Target, the sulfur carrier protein ThiS from Alphaproteobacteria: MIIYLNGEERQVPAGTSLPELIGQLELDPRGVAVERNREIVMKSHWDQTILAEGDQLELVQFVGGG

Starting binder, a nanobody: QVKLQESGGGLVQPGGSLRLSCASSVPLSNLLIMGWYRQAPGKQRELVAGITVYGDTGYADSVKGRFTISRDDAKNTVFLQMNSLTTEDTAVYYCNAKGPGPHGTEEYWGQGTQVTVSS

Here is the predicted structure of the unmutated complex.
Amino acid sequence: MIIYLNGEERQVPAGTSLPELIGQLELDPRGVAVERNREIVMKSHWDQTILAEGDQLELVQFVGGG
Amino acid sequence: QVKLQESGGGLVQPGGSLRLSCASSVPLSNLLIMGWYRQAPGKQRELVAGITVYGDTGYADSVKGRFTISRDDAKNTVFLQMNSLTTEDTAVYYCNAKGPGPHGTEEYWGQGTQVTVSS
């Protein structure tokens, strides 16, 4: 299925959860904040968040080091 | 539009402390990440510390153990406590926020506050 991650089209398996996507991107979840379809996804809800076709995701993290 | 207002900068001797504040025109719960950046003369702007909407924090290696970022949601304010300052910490410090906007995630900057560490 197709999602939009930070404005770019990305194909992921149907039924992909938000934590699975973060893991595929090899991101440290401790520094990541997520918006799905223009709403902030609370970290306590990440495990319950199953991505859907056409989801618009913004994943934001710290940019460490100069 | 999110507006950020910094305060707390100034002149301090080496070894001293300062506390910077960044007041937000919107609740902090509306912002994905807030943080502090700094730019010294002749250098590029660099991340100092960040804090997520969830409360997770991160620091540049050069400030770990000396600086602490925190947030007070009731006051819509993020703080940077700066201890054990050295002349290498002299810079303009900018508050930054990343949050939802009409065209996806948008980045917001304060005007900057000067921190000068000098004997």

The site spans target strands carrying A33, E35 and V60, loops carrying R38, I40 and F62, and helical residues K43 and W46. All three nanobody CDR loops reach it. Numbering runs sequentially along each chain, not by an antibody scheme.

All structures here are computed, as is every verdict on whether binding rises, falls or holds. Each round changes the template, meaning the best design so far, and is compared with it.

## Round 1

Q: How does Y54F/G101A change binding to the target?

A: It is predicted to erode binding. In the template, CDR2's Y54 lies against target A33, M42, K43 and W46, hydrogen bonding to W46 and the backbone of V34 and V41. Binder G101 bonds to target R38 through its backbone. Phenylalanine lacks the hydroxyl and alanine restricts the backbone, so either could be responsible; the variant has no reliable pose to inspect.

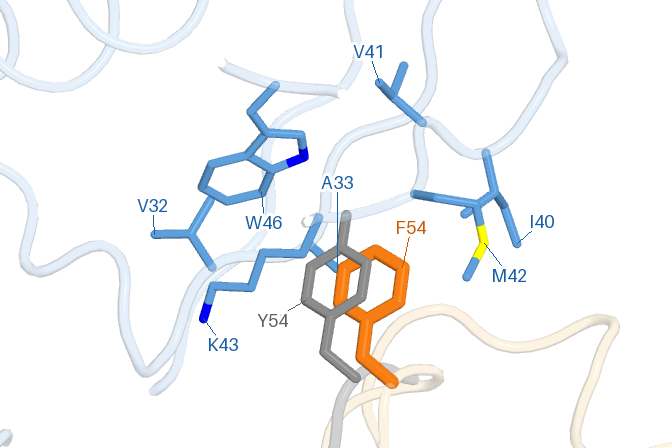
Y54F beside target V41, K43 and W46, with the old side chain gray, the new one orange and target residues blue, as in all close-ups. Dashes in these pictures mark polar contacts in a single prediction; only those that persist from model to model count as bonds in the text.

## Round 2

Q: If we swap in L32E, does the binder hold the target any differently?

A: Yes, its predicted hold is far weaker. CDR1's L32 rests on target A33, E35, I40 and V60. The variant cannot be placed confidently, but a negative charge beside E35, among nonpolar side chains, is probably unwelcome.

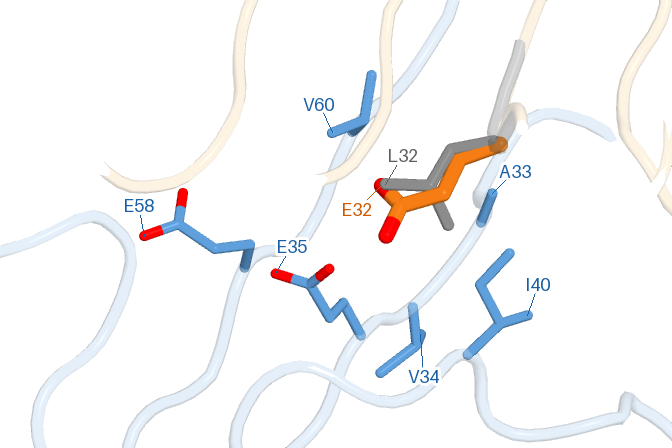
L32E laid onto the earlier design's pose, near target E35, I40 and V60.

## Round 3

Q: Is Y54L better, worse or the same as the template?

A: Far worse, by prediction, with no dependable pose. Leucine offers neither tyrosine's flat ring nor its hydroxyl, which suggests that nonpolar bulk alone does not satisfy the pocket by target W46.

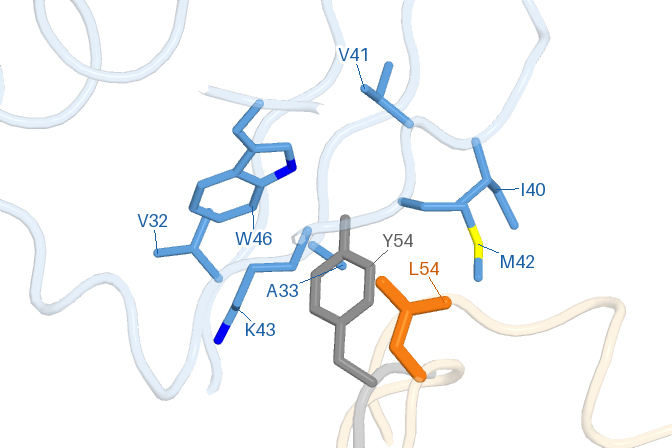
Y54L with target A33, M42, K43 and W46.

## Round 4

Q: Does G58E leave the binder binding better or worse?

A: Neither; predicted binding is about equal. CDR2's G58 only grazes target F62, whereas glutamate rests against it. Meanwhile binder T52 loses touch with target G31, and binder P100 with target E35, perhaps offsetting the gain. The template stays.

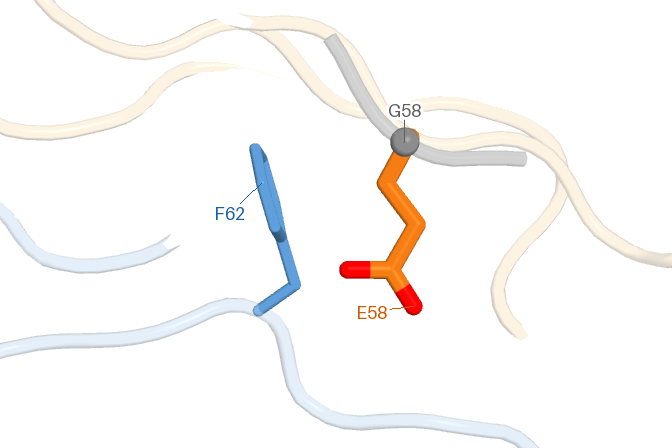
G58E next to target F62.

## Round 5

Q: Would T52D/P100T disrupt binding?

A: Yes, computed binding drops. CDR2's T52 sits against target G31 and F62, and CDR3's P100 against target E35. Charge beside an aromatic ring or a loosened loop could each cost something, but the pose is too uncertain to say.

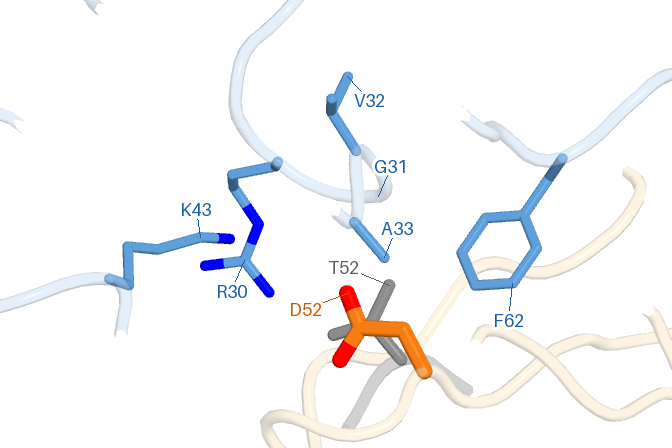
T52D among target R30, G31 and F62.

## Round 6

Q: Does T52M gain or lose affinity?

A: It loses predicted affinity. No trustworthy pose emerges, though the space by target G31 and F62 may fit compact threonine better than long methionine.

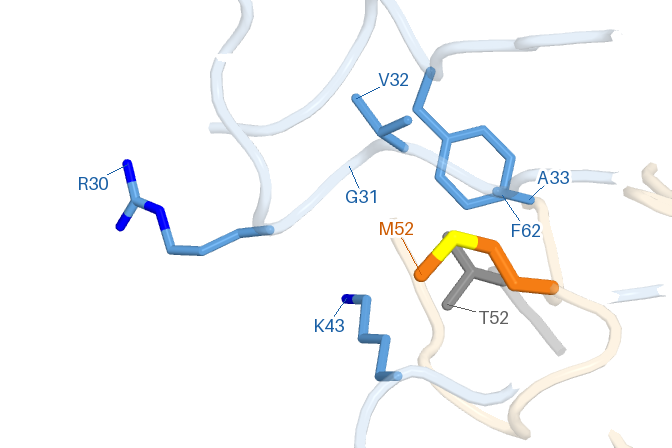
T52M near target G31, A33 and F62.

## Round 7

Q: What does Y54N/D56L do to binding?

A: It sharply erodes modelled binding and leaves the pose unresolved. Asparagine can hydrogen bond but lacks tyrosine's reach. Leucine cannot keep the salt bridge from binder D56, which also touches target R30, to target K43. Both losses may contribute.

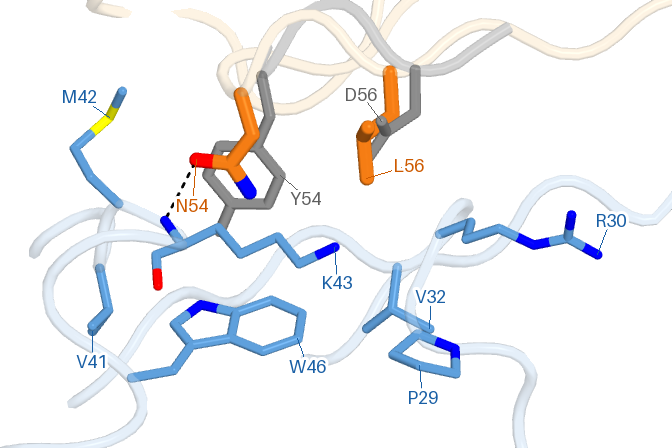
Y54N/D56L with target R30, K43 and W46.

## Round 8

Q: With L32G/I33E/D56R, does the binder hold on any differently?

A: Yes, it is expected to hold far less well, and no convincing pose is found. Glycine removes binder L32's side chain, glutamate puts charge where binder I33 meets target V60, Q61 and F62, and arginine replaces the acidic partner of target K43 with a like charge. Their separate costs are unknown.

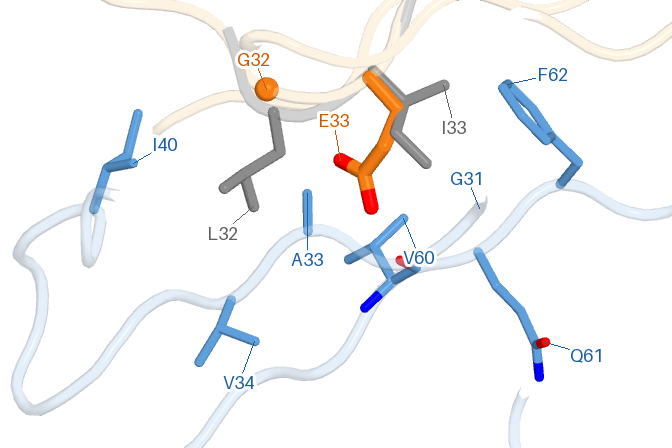
I33E and L32G laid onto the earlier design's pose, by target V60, Q61 and F62.

## Round 9

Q: Is N30T/T52Y/P100G better, worse or the same?

A: Far worse in the prediction, without a credible pose. Binder N30 merely brushes target I40. Tyrosine may crowd the space by target G31 and F62, while glycine gives up proline's rigidity and its contact with target E35.

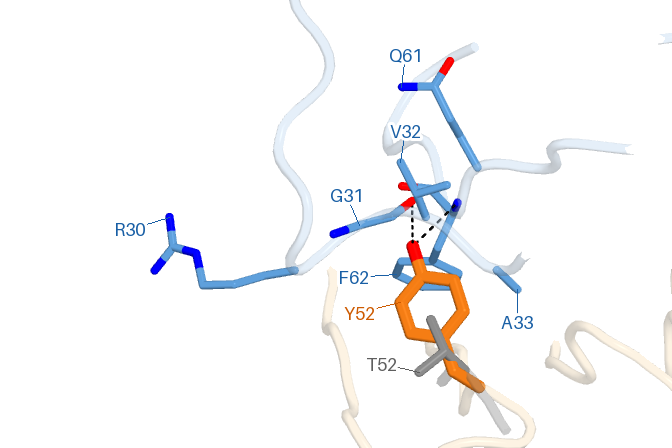
T52Y near target G31, Q61 and F62.

## Round 10

Q: Does L32S leave binding better or worse?

A: Far better, as modelled. Serine gives up leucine's contacts with target A33 and I40, keeps V60 and hydrogen bonds to E35. In CDR3, P100 now reaches target R38 and I40, and T105 moves its hydrogen bond from target E58 to E35; binder T52 loses target G31. A small hydroxyl group seems to suit E35 while letting CDR3 settle closer. This becomes the template.

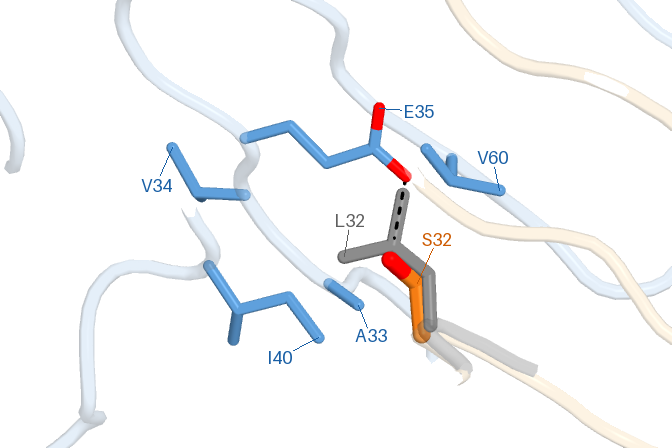
L32S with target E35, I40 and V60.

## Round 11

Q: Would G99A/P102S/G104R disrupt binding?

A: No, it enhances predicted binding. In CDR3, positions 99 and 102 only skim target E35 and R38 respectively, before and after. Binder G104 hardly reaches target E58, but arginine forms a salt bridge with it, lies along target N6 and G7, and hydrogen bonds to N6's backbone. Binder T105 regains its bond to target E58. Arginine is a plausible contributor, though it is not tested alone. All three changes carry forward.

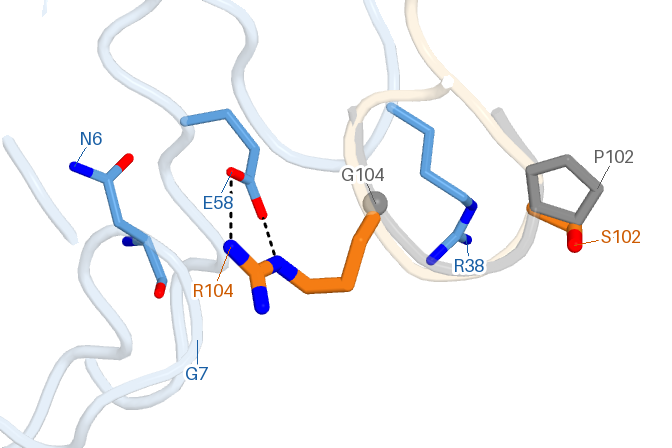
G104R and P102S with target N6, G7, R38 and E58.

## Round 12

Q: Does S32A/G50T/R104L gain or lose affinity?

A: It loses a great deal of computed affinity, and its placement is uncertain. Alanine cannot hydrogen bond to target E35, nor leucine pair with target E58. Threonine adds bulk where binder G50 scarcely meets target F62. Any of these might matter.

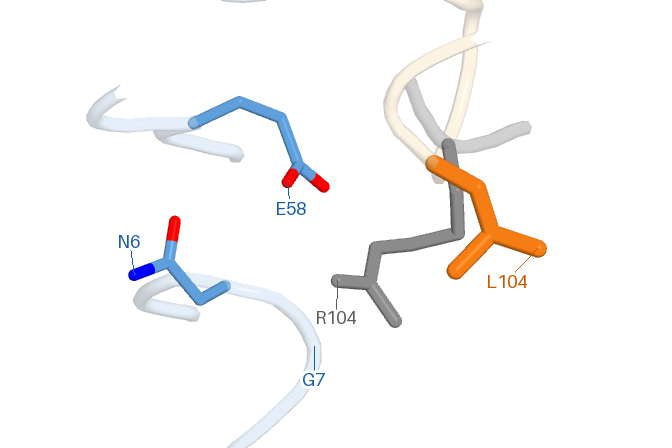
R104L laid onto the earlier design's pose, beside target N6, G7 and E58.

## Round 13

Q: How does L31Q/G58E change binding?

A: It boosts predicted binding. Binder position 31 stays at the fringe of target I40, and the new glutamate again leans on target F62. Binder K98 gains a hydrogen bond to F62's backbone, while binder I33 loses target A33. G58E alone made little difference on the earlier template, so the gain could reflect L31Q, the pairing or the changed background. Both changes join the template.

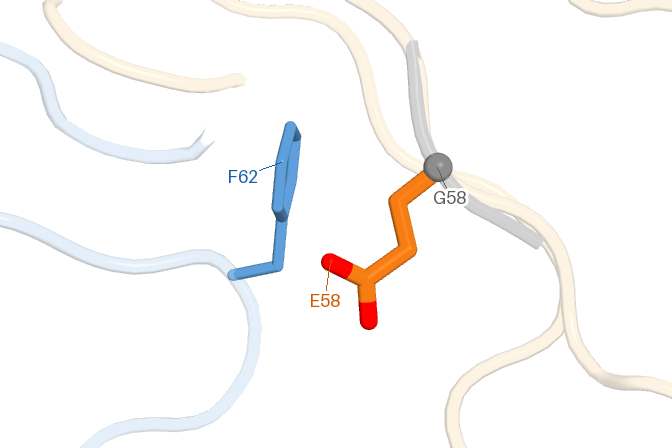
G58E beside target F62.

## Round 14

Q: If we swap in S32L/Y54D/R104G, does the hold change?

A: Yes, the modelled hold weakens greatly. Leucine touches target A33, V34, E35 and I40 but loses serine's hydrogen bond. Aspartate reaches only target K43, abandoning the rest of tyrosine's pocket, and glycine drops the salt bridge to target E58. Binder K98 also loses its bonds to the target backbone, and binder P100 leaves target R38. A new contact between binder V53 and target M42 apparently cannot compensate.

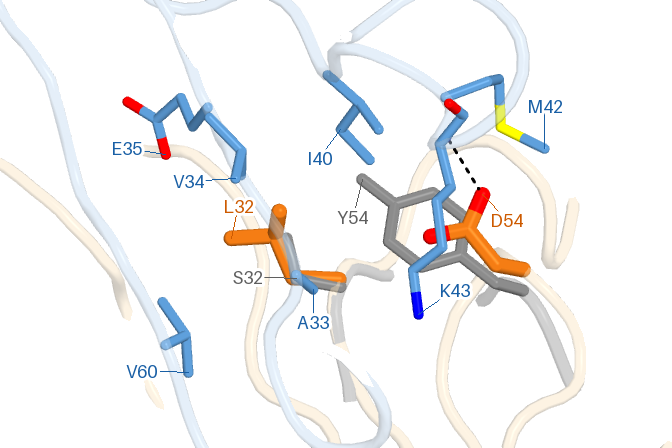
Y54D and S32L with target E35, I40, M42 and K43.

## Round 15

Q: Is S29G/K98G/P100N better, worse or the same?

A: Far worse, as computed, with no settled pose. Binder S29 is marginal to target I40, but K98 lies on target V60 and bonds to the backbone of Q61 and F62, while P100 meets target E35, R38 and I40. Replacing both probably strips contacts and loosens CDR3.

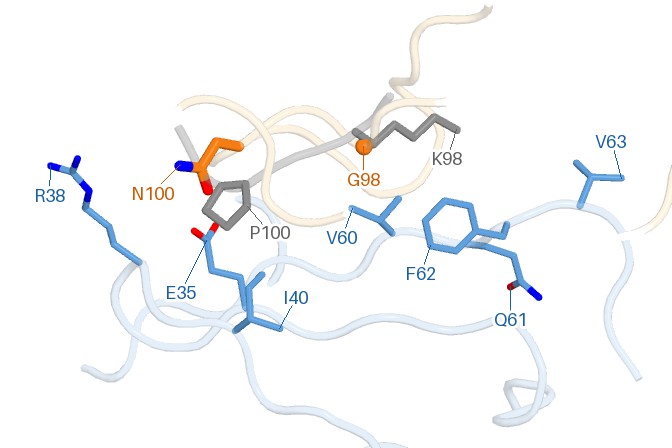
K98G and P100N with target E35, R38, V60, Q61 and F62.

## Round 16

Q: Does S32I/V53I leave binding better or worse?

A: Worse, by prediction. Binder position 53 touches target I40 either way. Isoleucine at 32 adds contacts with target A33, V34 and I40 but cannot hydrogen bond to E35, and binder P100 loses target R38. This fits a preference for serine, although V53I may share the cost.

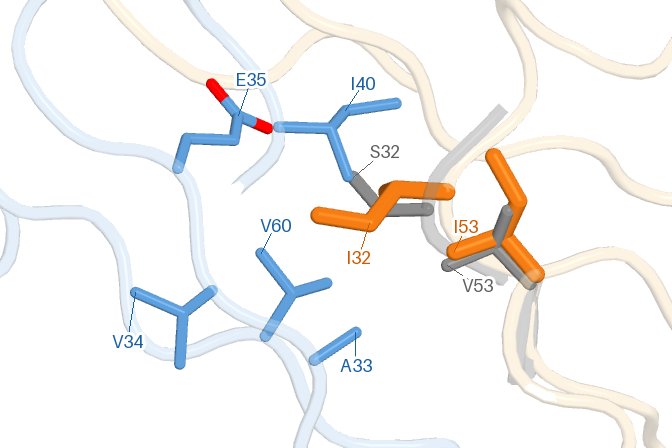
S32I/V53I with target A33, E35, I40 and V60.

## The resulting design

The best design comes from round 13 and carries L31Q/L32S/G58E/G99A/P102S/G104R. It is predicted to bind far better than the start, with a confidently modelled interface.

Its sequence: QVKLQESGGGLVQPGGSLRLSCASSVPLSNQSIMGWYRQAPGKQRELVAGITVYGDTEYADSVKGRFTISRDDAKNTVFLQMNSLTTEDTAVYYCNAKAPGSHRTEEYWGQGTQVTVSS

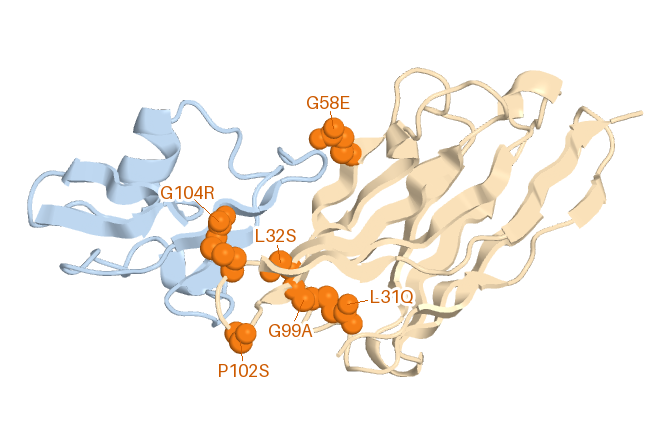
The whole final complex, with the target pale blue, the binder pale orange and side chains that differ from the start as orange spheres.

## What this target wants

The predictions favor tyrosine at binder position 54, filling the pocket by target W46 and hydrogen bonding within it, and serine at 32, bonding to target E35. They favor compact threonine at 52 beside target F62. Evidence from combined changes also supports arginine at 104 for target E58, aspartate at 56 for target K43, lysine at 98 for the target backbone at Q61 and F62, nonpolar isoleucine at 33 on target V60 and F62, and proline at 100 against target R38 and I40.

They disfavor replacing Y54, enlarging T52, and putting an acidic or bulky nonpolar side chain at 32. There, one well-matched hydrogen bond and room for CDR3 appear to be worth more than extra nonpolar contact.